# Side-chain recognition between a minibinder and a Clp protease ATP-binding subunit

The starting design was an 87-residue minibinder of three helices, set against a largely helical surface of the ATP-dependent Clp protease ATP-binding subunit from Gammaproteobacteria. Every structure and binding outcome described here was predicted, and none was measured.

Target sequence, possibly a single domain of the protein: MKTVLIIKGLRQKYEAHHDVRYTNKAIQAAVDLSVKYITDRHLPDKAIDVIDEAGAKTRLIAPSKRKKTINVSDIESVVAKIARIPEKNGF

Starting design: PSRRERLRDEVLRLIEQILDAGAELVLKNAGREEEPRVSRILDKAALIAMFVEATGERIDEYSAEDYERFINMFRAWLAQIREAIAQ

The binder's helix 1 lay along target Thr3, Ile6, Ile7 and Leu10. Helix 2 crossed a hydrophobic surface that included target Tyr14, Ile27, Val31, Ile48 and Ile51, while helix 3 reached target Leu43, Pro44 and Ile48. Each round modified the working design, meaning the best so far, and was judged against it.

## Round 1: A46R and F51Y

In helix 2, Ala46, which touched target Leu10 and Tyr14, became arginine, and Phe51, against target Ile27 and Val31, became tyrosine. The pair was predicted to impair binding severely, and no reliable complex emerged. Both substitutions brought polar groups to hydrophobic contacts, and either could have been responsible.

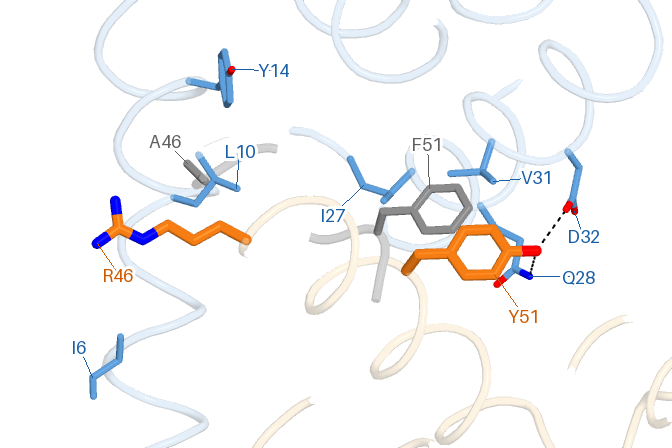
F51Y and A46R, with old side chains in gray, new ones in orange, and target Ile6, Leu10, Tyr14, Ile27, Gln28, Val31 and Asp32 in blue. In every panel, a dashed line is a polar contact in that particular model; the text follows the consensus of the predictions, so the two can differ.

## Round 2: A46M and A54S

Methionine replaced the same Ala46, and serine replaced helix 2 Ala54, which met target Asn24, Ile27 and Gln28. Together they were predicted to impair binding. The binder's placement became uncertain, perhaps through crowding at position 46 or added polarity at 54.

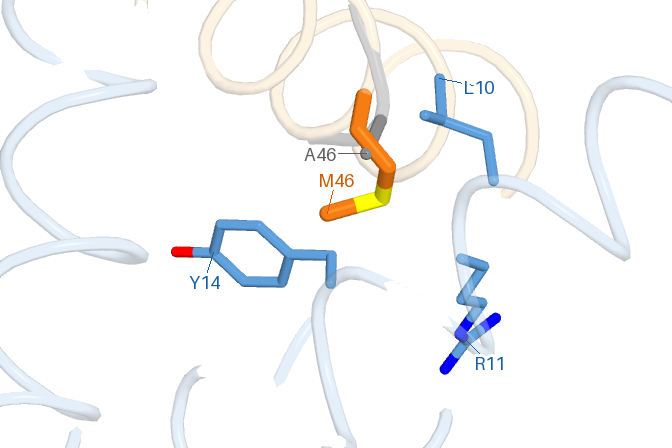
A46M beside target Leu10, Arg11 and Tyr14.

## Round 3: E57Q

Glu57 of helix 2, hydrogen-bonded to target Asn24, became glutamine. This was predicted to impair binding, and left no dependable pose. Glutamine can also form hydrogen bonds, so the lost charge may have mattered.

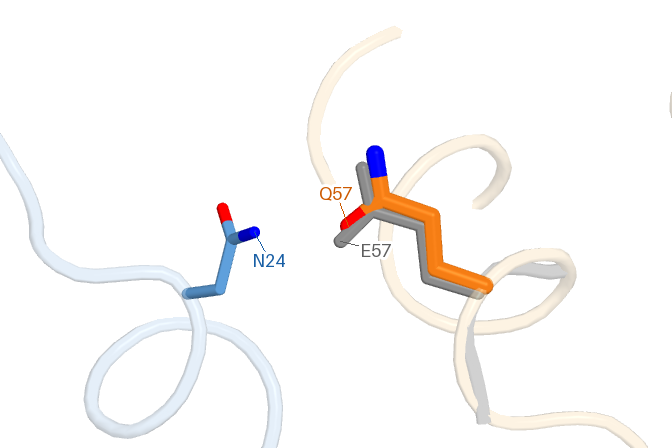
E57Q near target Asn24, with the variant laid onto the earlier pose.

## Round 4: F51W

Tryptophan replaced binder Phe51, which rested on target Ile27 and Val31. The substitution was predicted to improve binding greatly and entered the working design.

The binder shifted, and Trp51 met target Pro44. Binder Asp20 traded its hydrogen bond with target Thr3 for a salt bridge to Lys2, binder Ser39 hydrogen-bonded to target His17, and binder Asp43 settled against target His18, although helix 1 lost some packing. The larger ring probably favored a different seating, spreading its effect across the interface.

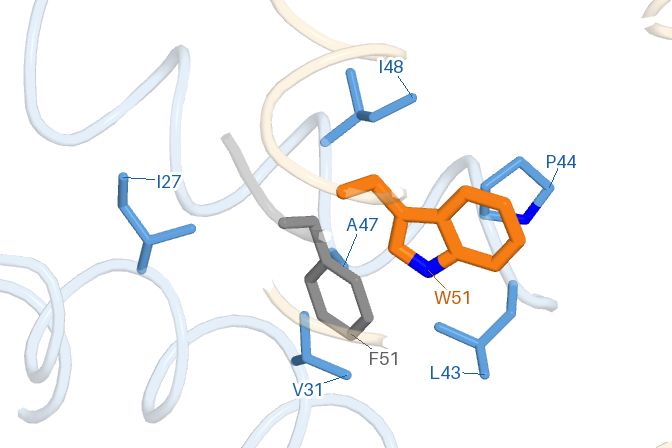
F51W among target Ile27, Val31, Leu43, Pro44, Ala47 and Ile48.

## Round 5: A45L and L47F

In helix 2, Ala45, which grazed target Leu10, became leucine, and Leu47, lodged against target Tyr14, Ile48, Ile51 and Asp52, became phenylalanine. The combination was predicted to impair binding sharply.

Leu45 leaned on target Leu10, while Phe47 left target Tyr14 and Asp52 and reached Val31, Pro44 and Ala47. The binder moved, regaining helix 1 packing but losing polar links to target Lys2, His17 and His18. The added bulk may have forced a less favorable seating.

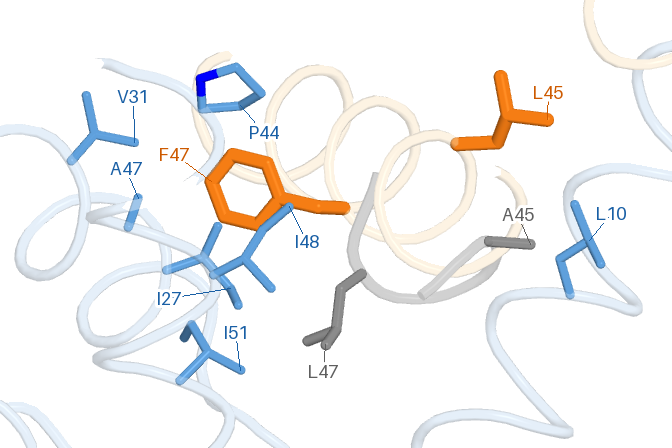
L47F and A45L with target Leu10, Ile27, Val31, Pro44, Ala47, Ile48 and Ile51.

## Round 6: L42F and R69F

Phenylalanines replaced Leu42 of helix 2, in marginal contact with target Lys13, and Arg69 of helix 3, which lay against target His42. They were predicted to impair binding heavily. Without a trustworthy complex, the loss could not be traced to either ring.

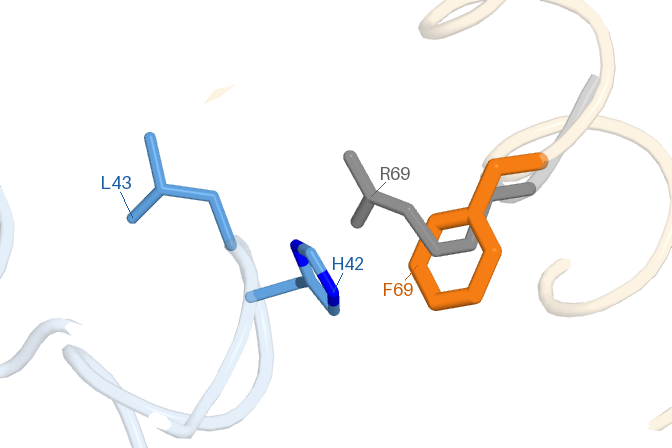
R69F near target His42 and Leu43, with the variant laid onto the earlier pose.

## Round 7: R69L and F74I

In helix 3, Arg69, beside target His42, became leucine, and Phe74, on target Pro44, became isoleucine. Predicted to impair binding greatly, the pair yielded no settled arrangement. Losing either the positive charge or the aromatic face against proline could have been costly.

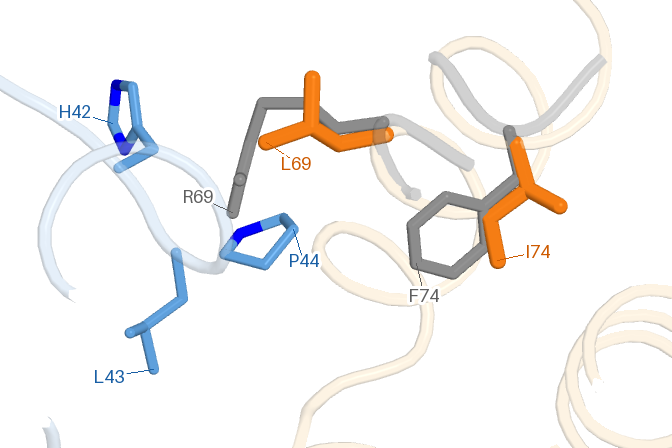
R69L and F74I near target His42, Leu43 and Pro44, with the variant laid onto the earlier pose.

## Round 8: L47M

Methionine took the place of binder Leu47 among target Tyr14, Ile48, Ile51 and Asp52. The exchange was predicted to impair binding severely, and the binder could not be placed reliably. Since both residues are hydrophobic and similar in size, leucine's branched shape probably mattered.

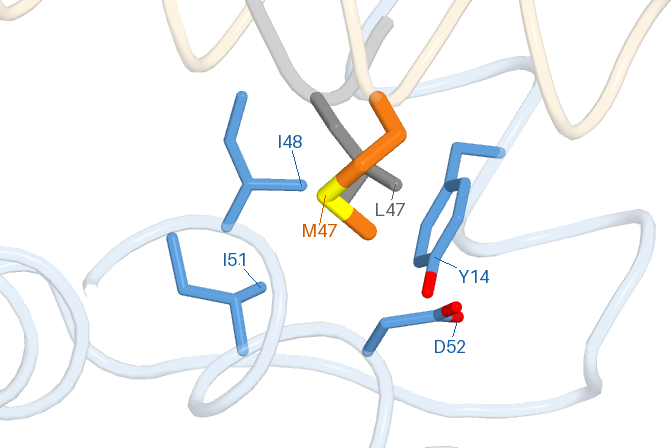
L47M with target Tyr14, Ile48, Ile51 and Asp52, the variant laid onto the earlier pose.

## Round 9: L47K

Binder Leu47, in the same surroundings, became lysine. This was predicted to impair binding by a wide margin. Lys47 formed a salt bridge with target Asp52 and still touched Tyr14 and Ile48, but lost Ile51. The ion pair apparently could not repay the poorer fit and the cost of drawing a charge out of water.

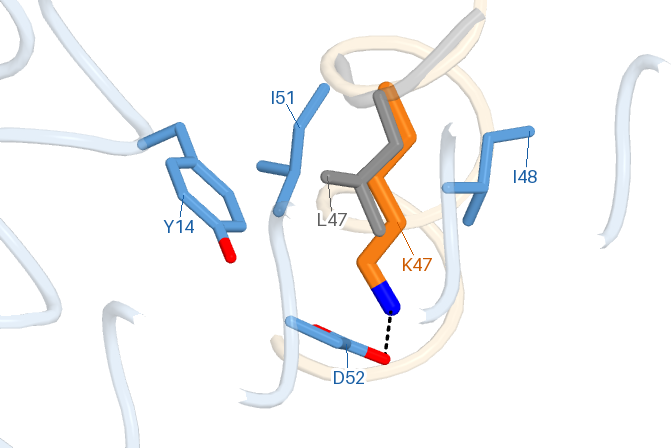
L47K with target Tyr14, Ile48, Ile51 and Asp52.

## Round 10: D20Q

Asp20 of helix 1, salt-bridged to target Lys2, became glutamine. The neutral amide was predicted to impair binding strongly. Gln20 only brushed target Thr3, suggesting that the charge pair had helped to hold helix 1 in this pose.

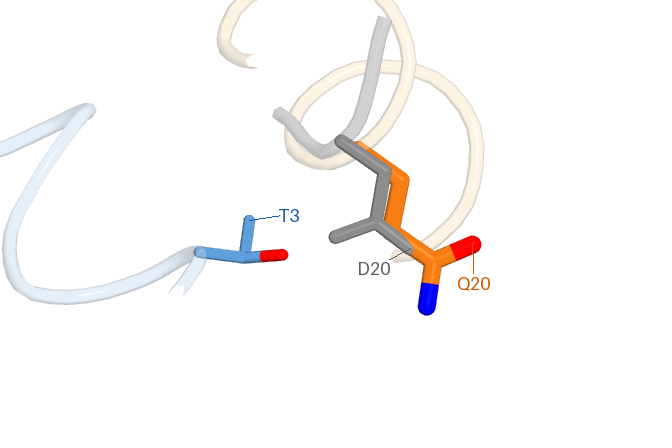
D20Q near target Thr3, with the old binder laid onto the new pose.

## Round 11: A46W

Tryptophan replaced binder Ala46 against target Leu10 and Tyr14. It was predicted to impair binding greatly, leaving the complex ill defined. Together with the earlier arginine and methionine variants, this single substitution suggested that there was little room beyond a methyl group.

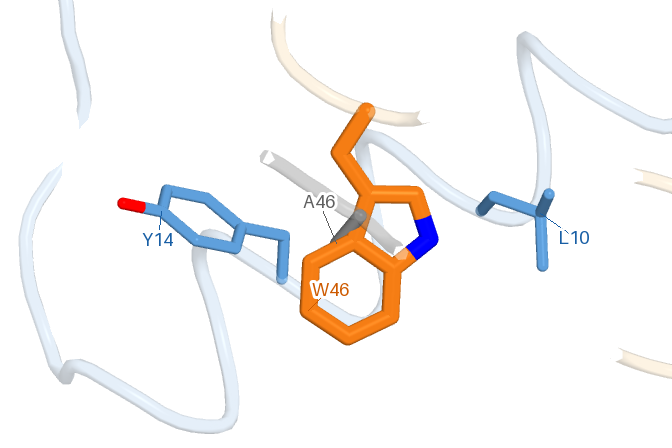
A46W beside target Leu10 and Tyr14.

## Round 12: E16F and L47M

Glu16 of helix 1, which skimmed target Thr3, became phenylalanine, while methionine again replaced binder Leu47 beside target Tyr14 and Ile48. The two were predicted to impair binding severely, and no credible pose resulted. L47M alone had done likewise, so Phe16 evidently offered no rescue.

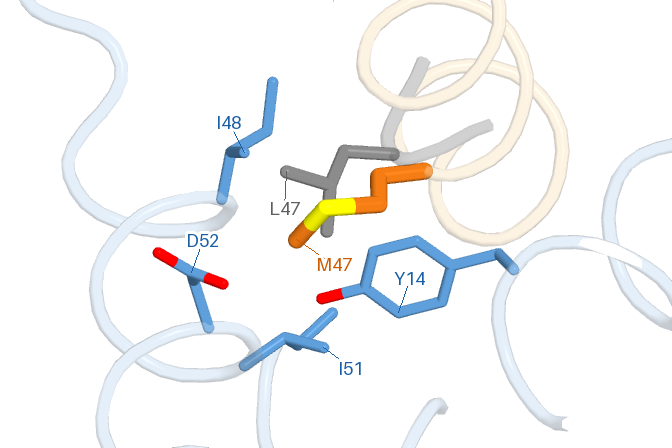
L47M among target Tyr14, Ile48, Ile51 and Asp52.

## Round 13: D43K

Asp43 of helix 2, which touched target Tyr14 and hydrogen-bonded to His18, became lysine. Reversing the charge was predicted to impair binding sharply. Lys43 kept target Tyr14 but left His18 for a salt bridge with Asp52, and binder Ser39 lost its bond to target His17. The histidine contacts seemed worth more than the new ion pair.

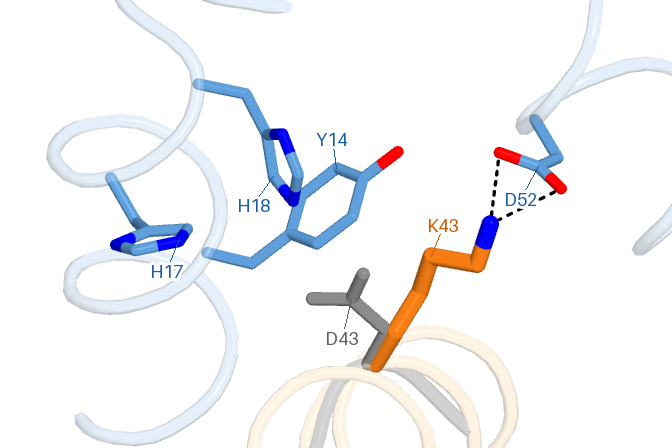
D43K with target Tyr14, His17, His18 and Asp52.

## Round 14: I48N

Asparagine replaced Ile48 of helix 2, which rested against the target's own Ile48. The change was predicted to impair binding heavily, and the binder's position became unclear. A polar amide was probably a poor partner for that hydrocarbon surface.

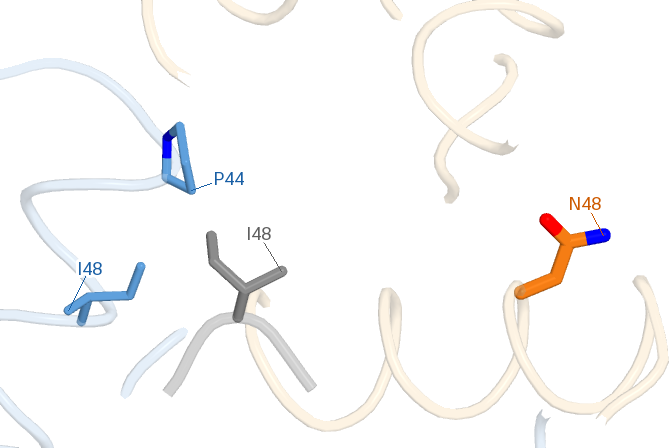
I48N near target Pro44 and Ile48, with the variant laid onto the earlier pose.

## Round 15: D20E and R69K

Binder Asp20, paired with target Lys2, became glutamate, and binder Arg69, against target His42, became lysine. These substitutions were predicted to improve binding, and both were carried forward.

Glu20 kept the salt bridge and added packing against target Lys2, while Lys69 added a hydrogen bond to target His42. Binder Leu42 gained contact with target Lys13, though binder Ser39 lost its bond to target His17. Keeping the charges while altering their reach may have refined the fit, but neither substitution was tested alone.

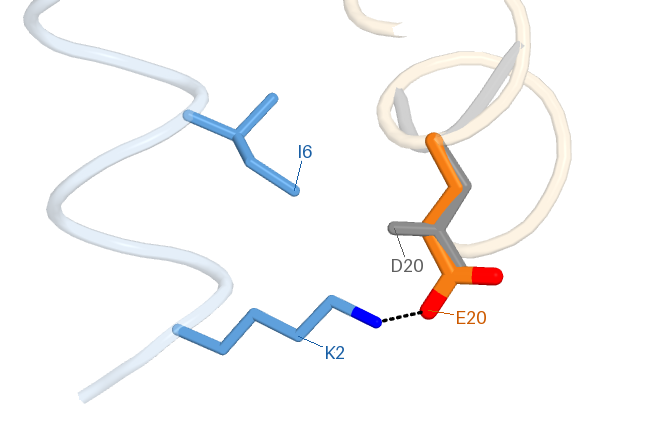
D20E beside target Lys2 and Ile6.

## Round 16: L27R

Leu27 of helix 1, then without a persistent target contact, became arginine. This was predicted to impair binding. Arg27 found no lasting partner either, and binder Ser39 regained its bond to target His17, so the contacts did not explain the result.

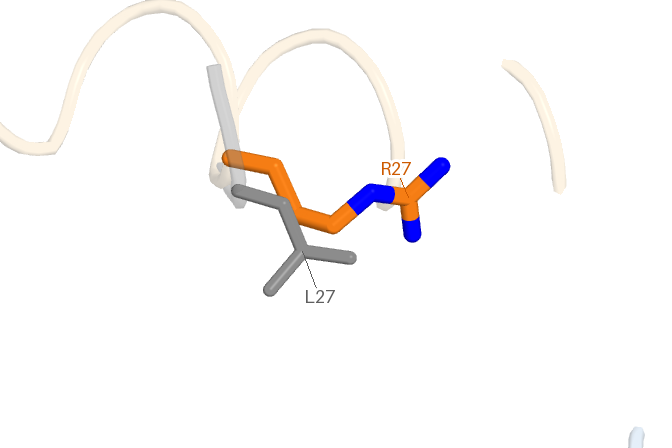
L27R, with no target residue close enough to be drawn.

## Round 17: F70K

Lysine replaced Phe70 of helix 3, which covered target Leu43 and Pro44. The substitution was predicted to impair binding greatly and gave no reliable complex. A flexible, charged chain probably could not stand in for the ring on this nonpolar patch.

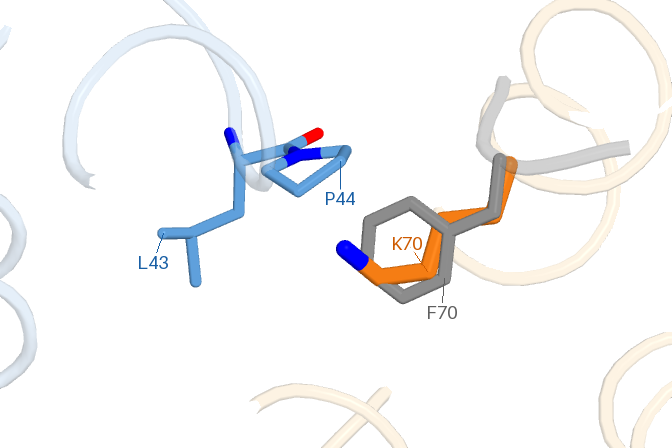
F70K near target Leu43 and Pro44, with the variant laid onto the earlier pose.

## Round 18: L19E

Leu19 of helix 1, in contact with target Ile7, became glutamate. Predicted to improve binding, it joined the working design.

Glu19 still touched target Ile7, presumably through its methylene groups. The binder shifted, bringing its Ala23 onto target Thr3 and its Val26 onto target Ile6 and Leu10, while binder Val26, Glu34 and Leu42 parted from target Lys13. The gain may have come from this reseating, since the local contact alone did not explain it.

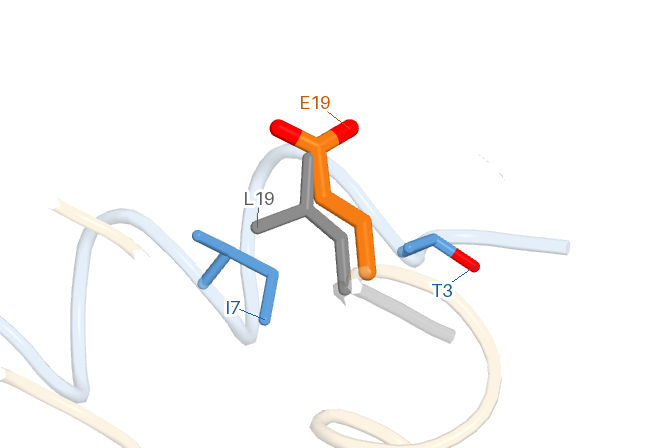
L19E near target Thr3 and Ile7, with the old binder laid onto the new pose.

## The final design: L19E, D20E, F51W and R69K

The last working design was the best overall, and its substitutions together were predicted to improve binding greatly over the start.

Final sequence: PSRRERLRDEVLRLIEQIEEAGAELVLKNAGREEEPRVSRILDKAALIAMWVEATGERIDEYSAEDYEKFINMFRAWLAQIREAIAQ

Several partners had changed along the way. Binder Trp51 now lay against target Val31, Ala47 and Ile51 and hydrogen-bonded to the backbone of Ala47. Binder Lys69 bonded to the backbone of target Val35, binder Phe70 met target Val31 and Val35, and binder Glu20 was no longer among the interface contacts.

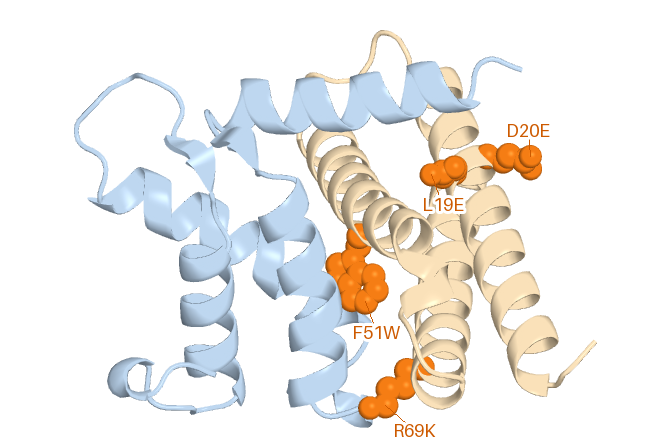
The whole final complex, with the target pale blue, the binder pale orange and side chains that differ from the start as orange spheres.

## What this target wants from a binder

The predictions favored a closely fitted hydrophobic face on the binder's helix 2: a small alanine at 46 against target Leu10 and Tyr14, leucine at 47, nonpolar isoleucine at 48 and tryptophan at 51. Helix 3 extended that face with aromatic Phe70, and with Met73 and Trp77, which were never varied.

Around this core they favored aspartate at binder position 43 facing target His18, acidic residues at binder positions 19, 20 and 57, and lysine at 69, the last tested only alongside Glu20. They disfavored bulk at binder position 46, every replacement tried at 47, the polar residues tried at 48 and 70, and arginine at 27. Salt bridges to target Asp52 were a poor trade when they displaced established packing or hydrogen bonds.